# Designing a minibinder against a Brevibacillus DUF2513 domain-containing protein

Target sequence: MTPEQRNQKRLELLKDLYDHHFQDGGRTAQINIEKDGKIDNELVTAILYLNDKNLIDSKIMHRTAYQAKITAYGIDLIEQGGSLR

Starting binder sequence: SNLLEKRIKAVFKKYDVFGLLDSELKKLLKEAEEEEGEEEESEEVITVVAQMKVYDEIYDKAKEEVKDLGVSEEEFEDVFSDIYNEVLKEWQNQ

The two are predicted to dock like this:
Amino acid sequence: MTPEQRNQKRLELLKDLYDHHFQDGGRTAQINIEKDGKIDNELVTAILYLNDKNLIDSKIMHRTAYQAKITAYGIDLIEQGGSLR
Amino acid sequence: SNLLEKRIKAVFKKYDVFGLLDSELKKLLKEAEEEEGEEEESEEVITVVAQMKVYDEIYDKAKEEVKDLGVSEEEFEDVFSDIYNEVLKEWQNQ
């Protein structure tokens, strides 16, 4: 996977959490990281990256899930063009 | 909620959650070294897997041990997860 492909997946996740925030009254989202009994490595690394950048707040909530919420920094990034540079 | 938090923290101490995390991570890292030909998982992802496996193990134990408090599953899960994630931050900083 190229750096550009990783950044696109990270932006897609951030955009999904942005949309969730405004559609669901600011409630947290649940992100299941398991597919067909296997961990989705790319999804895990995207969650960790966005959390490390303070663009989301995330915590382990269930056996195979994160509970996550976009931060004000994440909202600002989406609204100014959605670049992870 | 203070009583629930206190009871959950006591369970974490009783079962040595730091030790469980260390043991599970060591086990998973050894397994990853031995499995040639599969996708290589980063140490970061392996760490998350260890954290989720220990979550699963200690969640059921804590739920059973505080069952007498009669709290809803939703309240228990919220409080448990907050404490567990605090413990994860401490574990990662040692």
């Amino acid at each position: 996977m190229t750096p550009e492909q990783r950044n696109q997946k990270r932006l897609e996740l951030l955009k999904d959490l942005y949309d969730h925030h405004f559609q669901d009254g600011g409630r947290t989202a649940q992100i299941n990281i398991e597919k067909d009994g296997k961990i989705d490595n790319e999804l895990v690394t995207a969650i960790l990256y966005l959390n490390d950048k303070n663009l989301i707040d995330s915590k382990i909530m269930h056996r195979t899930a994160y509970q996550a919420k976009i931060t004000a920094y994440g909202i600002d990034l989406i609204e100014q063009g959605g670049s992870l540079r | 909620s203070n009583l629930l938090e206190k009871r959950i923290k006591a369970v974490f101490k009783k079962y040595d959650v730091f030790g469980l995390l260390d043991s599970e991570l060591k086990k998973l890292l050894k397994e990853a070294e031995e499995e040639e030909g599969e996708e290589e998982e980063s140490e970061e992802v392996i760490t998350v897997v260890a954290q989720m496996k220990v979550y699963d193990e200690i969640y059921d134990k804590a739920k059973e041990e505080v069952k007498d408090l009669g709290v809803s599953e939703e309240e228990f899960e919220d409080v448990f997860s907050d404490i567990y994630n605090e413990v994860l931050k401490e574990w990662q900083n040692q």

All structures and outcomes described here are predictions from a model, and none has been checked by experiment.

1. The starting binder is the first template, the best design so far against which a variant is compared. What happens when E44S and D56E are made together in its helix 3? Result: The pair is computed to be neutral, and the template stays. S44 removes a negative charge near target D52 but gives up most of the contact with target L48. E56 keeps the salt bridge to target R63, while binder D60 loses its own. Gains and losses may cancel, or each may matter little.

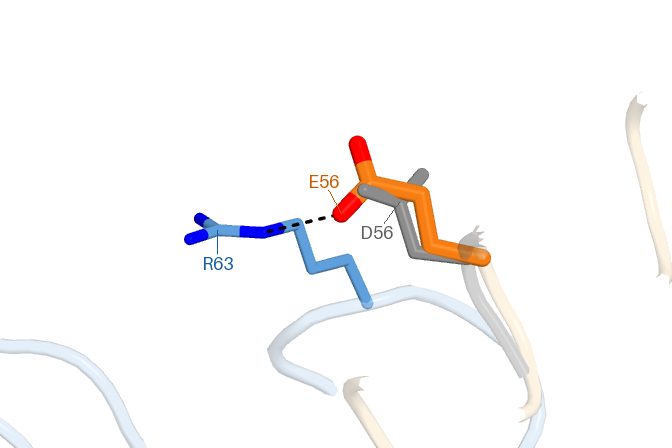
Binder change D56E beside target R63, with the old side chain in gray, the new one in orange and the target in blue. Only one of the repeated predictions is pictured each time, with dashes for its possible hydrogen bonds; a bond that most other predictions lack is treated as absent in the text.

2. How does the binder respond to M52L, in helix 3? Result: This change is computed to be unfavorable and is dropped. M52 lies against target I33, I60, T64, A65 and Y66, whereas leucine reaches only I60 and R63. Binder V45 also loses contact with target V44. Both side chains are hydrophobic, so the likely issue is shape, with the shorter, branched leucine covering less of this patch.

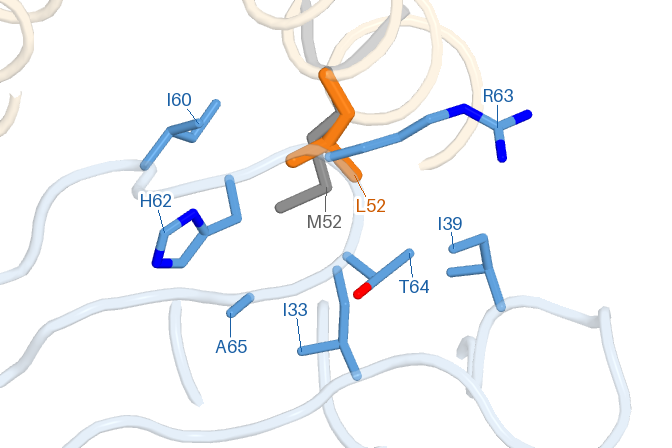
Binder change M52L among target I33, I39, I60, H62, R63, T64 and A65.

3. What follows from combining E41Y, in a binder loop, with M52F? Result: The combination is computed to be favorable and becomes the template. E41 rests against target N41, while Y41 lies against target I39 and hydrogen-bonds to its backbone. F52 keeps all five of methionine's target partners, now with a rigid aromatic ring. Elsewhere, binder Y59 gains contact with target H62, binder E44 is no longer close to target D52, and binder D56 loses its salt bridge to target R63. The benefit cannot be assigned to either change alone.

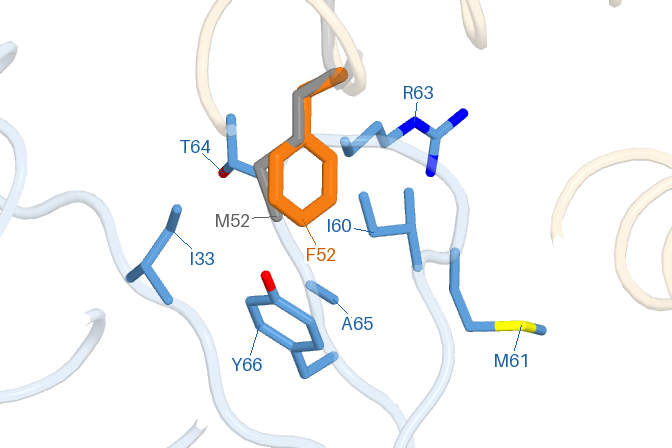
Binder change M52F among target I33, I60, M61, R63, T64, A65 and Y66.

4. What does F52W do to the template that now carries Y41 and F52? Result: Tryptophan is computed to be unfavorable, so F52 stays. W52 touches the same five target residues and adds hydrogen bonds to the backbone of target M61 and A65, but binder V49 loses contact with target I39. The larger ring may disturb neighboring packing at a cost that the added bonds do not repay.

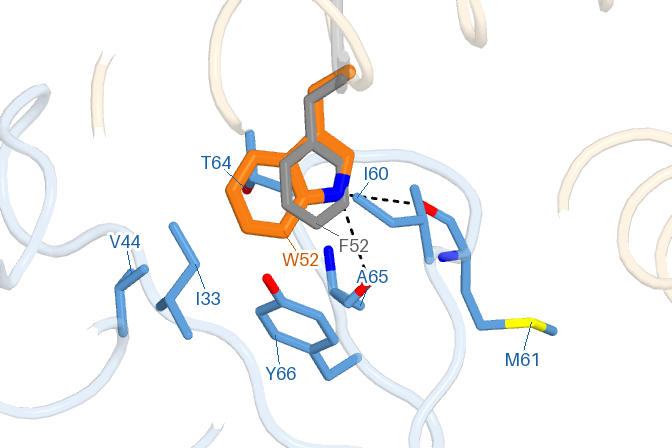
Binder change F52W with target I33, V44, I60, M61, T64, A65 and Y66.

5. How does S81V, in binder helix 4, compare with the template? Result: It is computed to be about equivalent and is not adopted. Serine contacts target M61, whereas valine contacts target K59. Binder F52 and Y84 gain contacts with target R63 and I60, respectively, while binder Y59 and E77 lose theirs with target H62 and M61. The packing seems to be redistributed without a net gain.

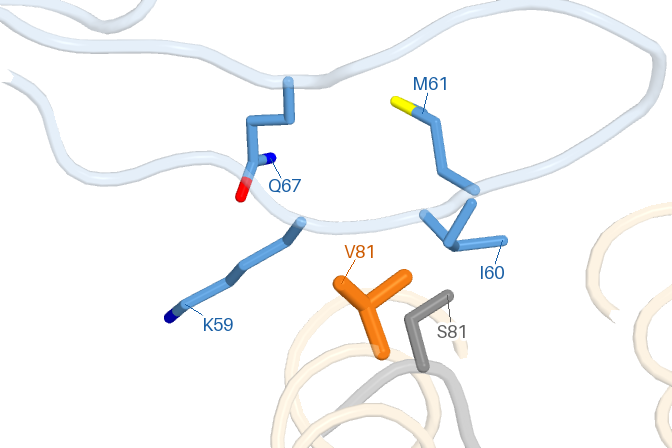
Binder change S81V near target K59, I60, M61 and Q67.

6. What is the effect of the loop change S42G together with Y55T in helix 3? Result: This variant is computed to be unfavorable, leaving the template as it is. Binder position 42 has no lasting contact with the target in either form. Y55 spans target I60, M61 and H62, while the smaller threonine touches H62 and R63 and bonds to the R63 backbone. The binder also shifts on the target: its Y41 trades target I39 for E42, and its V45 leaves target V44. Losing the ring could cause this shift, though the flexibility of glycine could contribute.

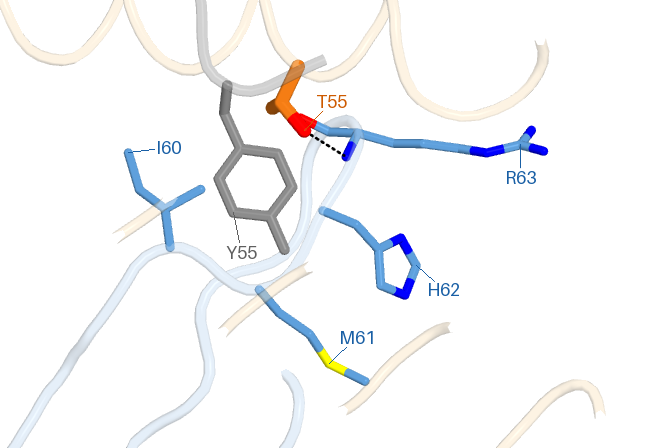
Binder change Y55T beside target I60, M61, H62 and R63.

7. What happens when binder Y41 and F52 are replaced through Y41D and F52Q? Result: Together they are computed to be strongly unfavorable, and neither is kept. D41 hydrogen-bonds to target N41 in place of tyrosine's bond and packing at target I39. Q52 retains target I60 and T64 and bonds to the T64 backbone, but loses I33, A65 and Y66. Smaller polar groups probably cannot replace the surface that the rings bury, although each change's share is unknown.

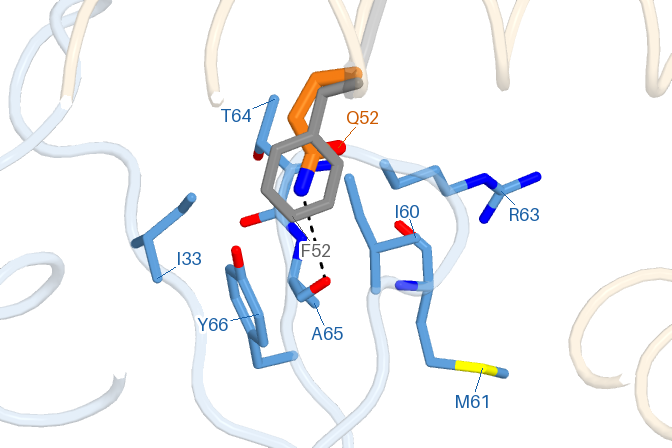
Binder change F52Q among target I33, I60, M61, R63, T64, A65 and Y66.

8. How does F52L fare alongside D82L in helix 4? Result: The variant is computed to be highly unfavorable and is set aside. As in variant 2, L52 reaches only target I60 and R63. L82 cannot form aspartate's salt bridge to target K59 and finds no consistent contact in return. Binder V49, Y59 and N85 also lose packing. Leucine again looks a poor fit at position 52, so the value of the salt bridge cannot be read separately.

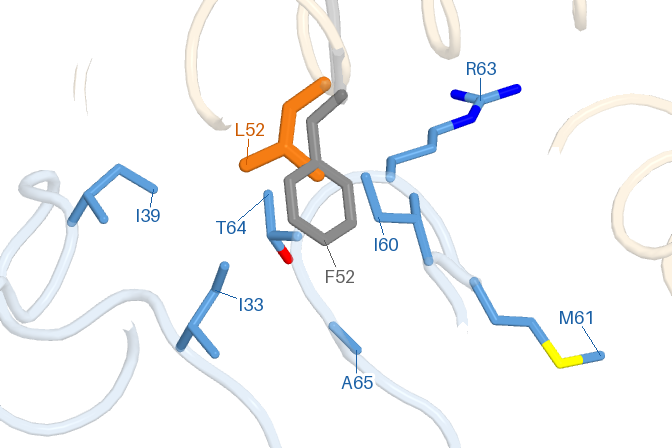
Binder change F52L with target I33, I39, I60, M61, R63, T64 and A65.

9. What comes of pairing E40M, in the binder loop, with D56W? Result: This pairing is computed to be strongly unfavorable, and the template is retained. Binder residue 40 only grazes target N41 before and after. W56 presses against target H62 and R63, which aspartate hardly reaches, but binder V49 and Q51 lose their contacts with target I39 and I60, respectively. The bulky ring may unsettle the rest of helix 3, although E40M could also play a part.

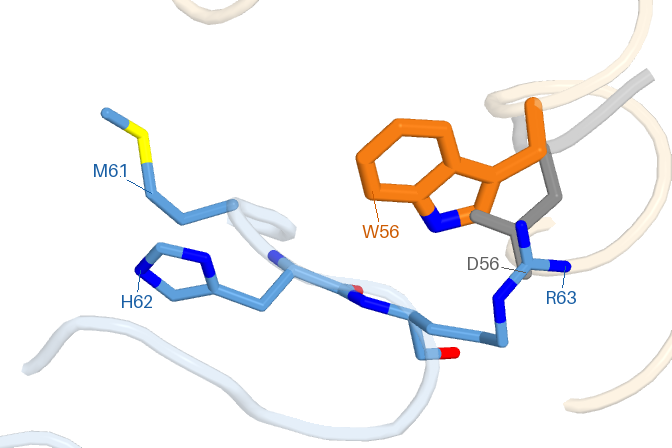
Binder change D56W beside target M61, H62 and R63.

10. What if D56W is instead paired with E77L in helix 4? Result: The outcome is computed to be unfavorable, so both changes are dropped. W56 lies against target R63, and L77 contacts target M61 as glutamate does. Binder Y55 gains a bond to the target M61 backbone, but binder Q51 loses target I60 and binder Y59 loses target H62. Both W56 variants lose the Q51 contact, which casts suspicion on tryptophan without isolating it.

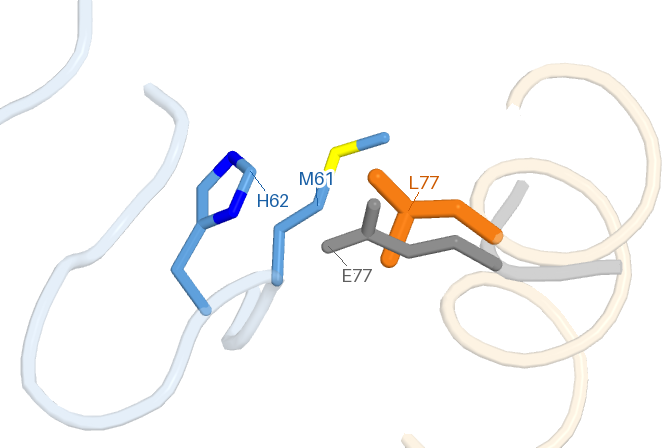
Binder change E77L beside target M61 and H62.

11. How does the binder respond to F52Q with Y84W in helix 4? Result: These changes are computed to be very unfavorable and are not carried forward. In the template, F52 covers the patch around target I33, I60 and Y66, while binder Y84 only brushes I60. The variant cannot be placed reliably on the target, so there are no new contacts to explain the outcome. It shares F52Q with variant 7, consistent with glutamine being a poor match for this largely nonpolar patch.

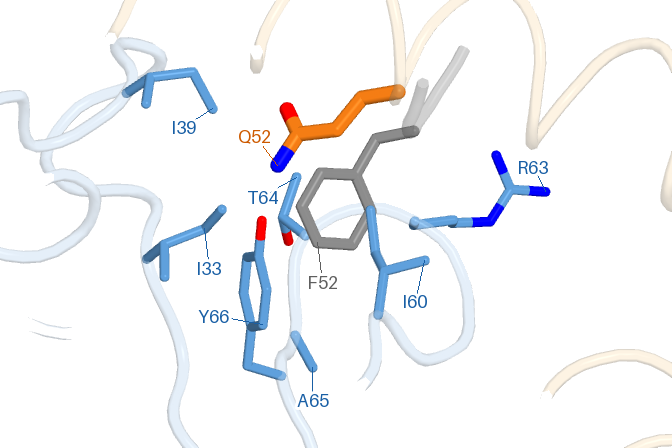
Binder change F52Q with target I33, I39, I60, R63, T64, A65 and Y66.

12. What does the loop change Y41Q do on its own? Result: Glutamine is computed to be unfavorable, and Y41 remains. Q41 hydrogen-bonds to target N41 but gives up both the packing and the backbone bond at target I39. Binder V49 also loses I39, and binder Y59 loses target H62, although binder D56 regains its salt bridge to target R63. This single change supports a role for tyrosine itself, probably in holding the loop against target I39.

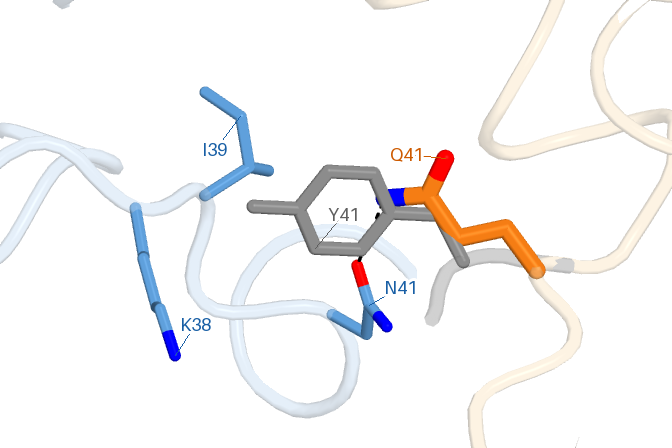
Binder change Y41Q near target K38, I39 and N41.

13. What does D56E, in helix 3, do on its own? Result: Glutamate is computed to be favorable, giving a template with Y41, F52 and E56. D56 scarcely touches target H62 and R63, whereas E56 hydrogen-bonds to H62 and to the R63 backbone. The extra methylene apparently brings the same charge within reach of this target loop. The neutral variant 1 also contains D56E, but with S44, E41 and M52 and without these bonds, so the benefit may depend on the surrounding binder residues.

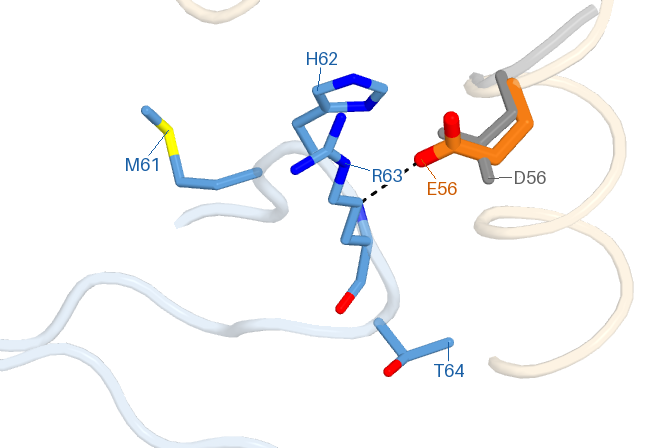
Binder change D56E beside target M61, H62, R63 and T64.

14. How does S81A, in helix 4, affect this template? Result: The change is computed to be unfavorable, so serine is kept. S81 rests against target M61, while alanine makes only glancing contact with I60 and M61. Binder E56 loses its bond to target H62, binder Y59 loses its packing there, and binder E77 exchanges a bond to the H62 backbone for one to the side chain. Since valine is tolerated in variant 5, on the earlier template, adequate size may matter more here than the hydroxyl group.

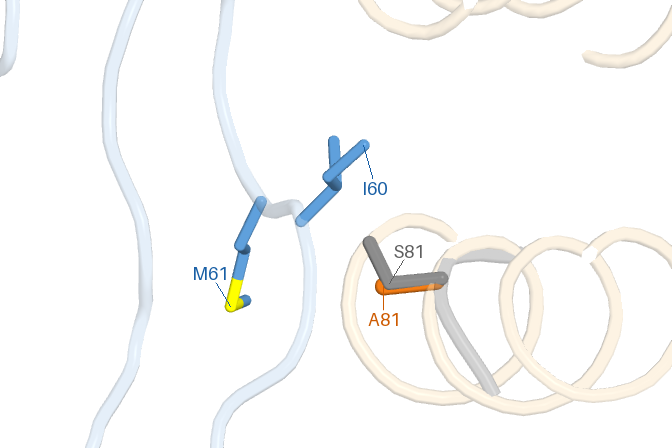
Binder change S81A beside target I60 and M61.

15. What is the effect of Y59F in binder helix 3? Result: It is computed to be neutral, and the template keeps Y59. Either ring lies against target H62, and no other contact changes. The ring therefore appears to supply the contact, with little help from the tyrosine hydroxyl.

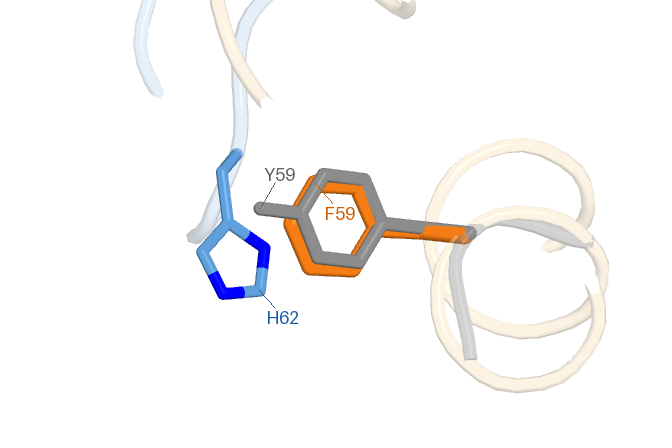
Binder change Y59F beside target H62.

16. What happens when E56Q replaces the binder's carboxylate with an amide? Result: The amide is computed to be unfavorable, and E56 stays. Q56 keeps the bond to the target R63 backbone and lies against that residue, but loses the bond to target H62. Binder Y55 and E77 lose their bonds to the H62 backbone, though each forms another, and binder Y59 loses its H62 contact. Glutamine and glutamate are similar in length, which suggests that the carboxylate matters as well as the reach.

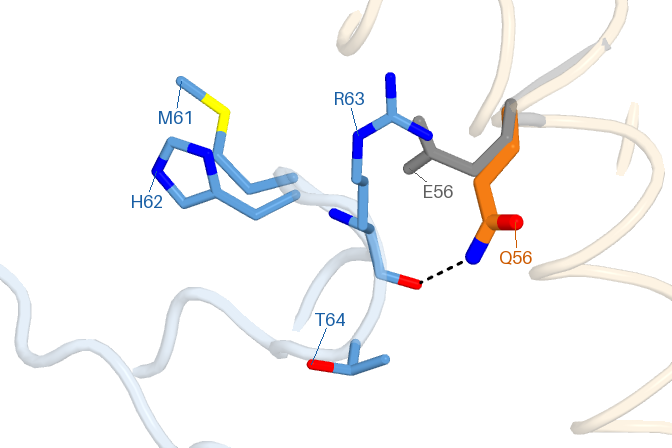
Binder change E56Q beside target M61, H62, R63 and T64.

The best design overall is variant 13, which carries E41Y, M52F and D56E. It is computed to be far more favorable than the starting binder, and its interface is predicted with confidence.

Final binder sequence: SNLLEKRIKAVFKKYDVFGLLDSELKKLLKEAEEEEGEEEYSEEVITVVAQFKVYEEIYDKAKEEVKDLGVSEEEFEDVFSDIYNEVLKEWQNQ

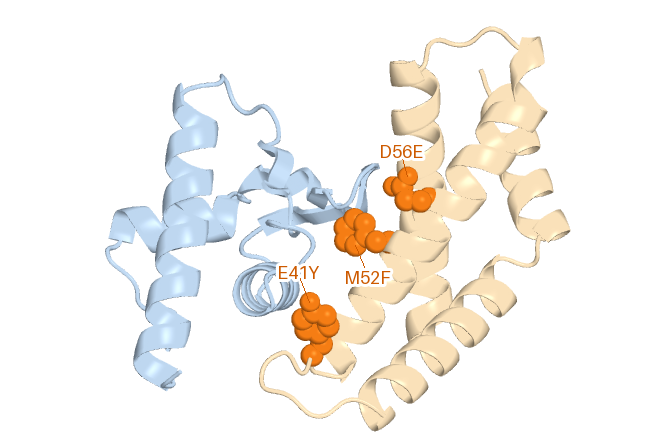
The whole final complex, with the target in pale blue, the binder in pale orange and the side chains that differ from the start as orange spheres.

Against this target, the predictions favor phenylalanine at binder position 52, covering target I33, I60, T64, A65 and Y66. They favor tyrosine at binder position 41, to pack and hydrogen-bond at target I39, and glutamate at binder position 56, long enough to bring a carboxylate to target H62 and the R63 backbone. Binder position 59 accepts tyrosine or phenylalanine, and position 81 suits serine and tolerates valine.

Binder Y55, lying across target I60 to H62, and binder D82, paired with target K59, look worth keeping, though neither is changed alone. Binder V45 and V48 add nonpolar contacts around target V44, and binder Q51, N85 and L88 meet target I60, but no variant probes these positions.

The predictions disfavor leucine or tryptophan at binder position 52, glutamine at 41 or 56, and alanine at 81. Paired changes also argue, less directly, against glutamine at 52 and tryptophan at 56. An added hydrogen bond does not ensure a better predicted design here, particularly when nearby packing is lost.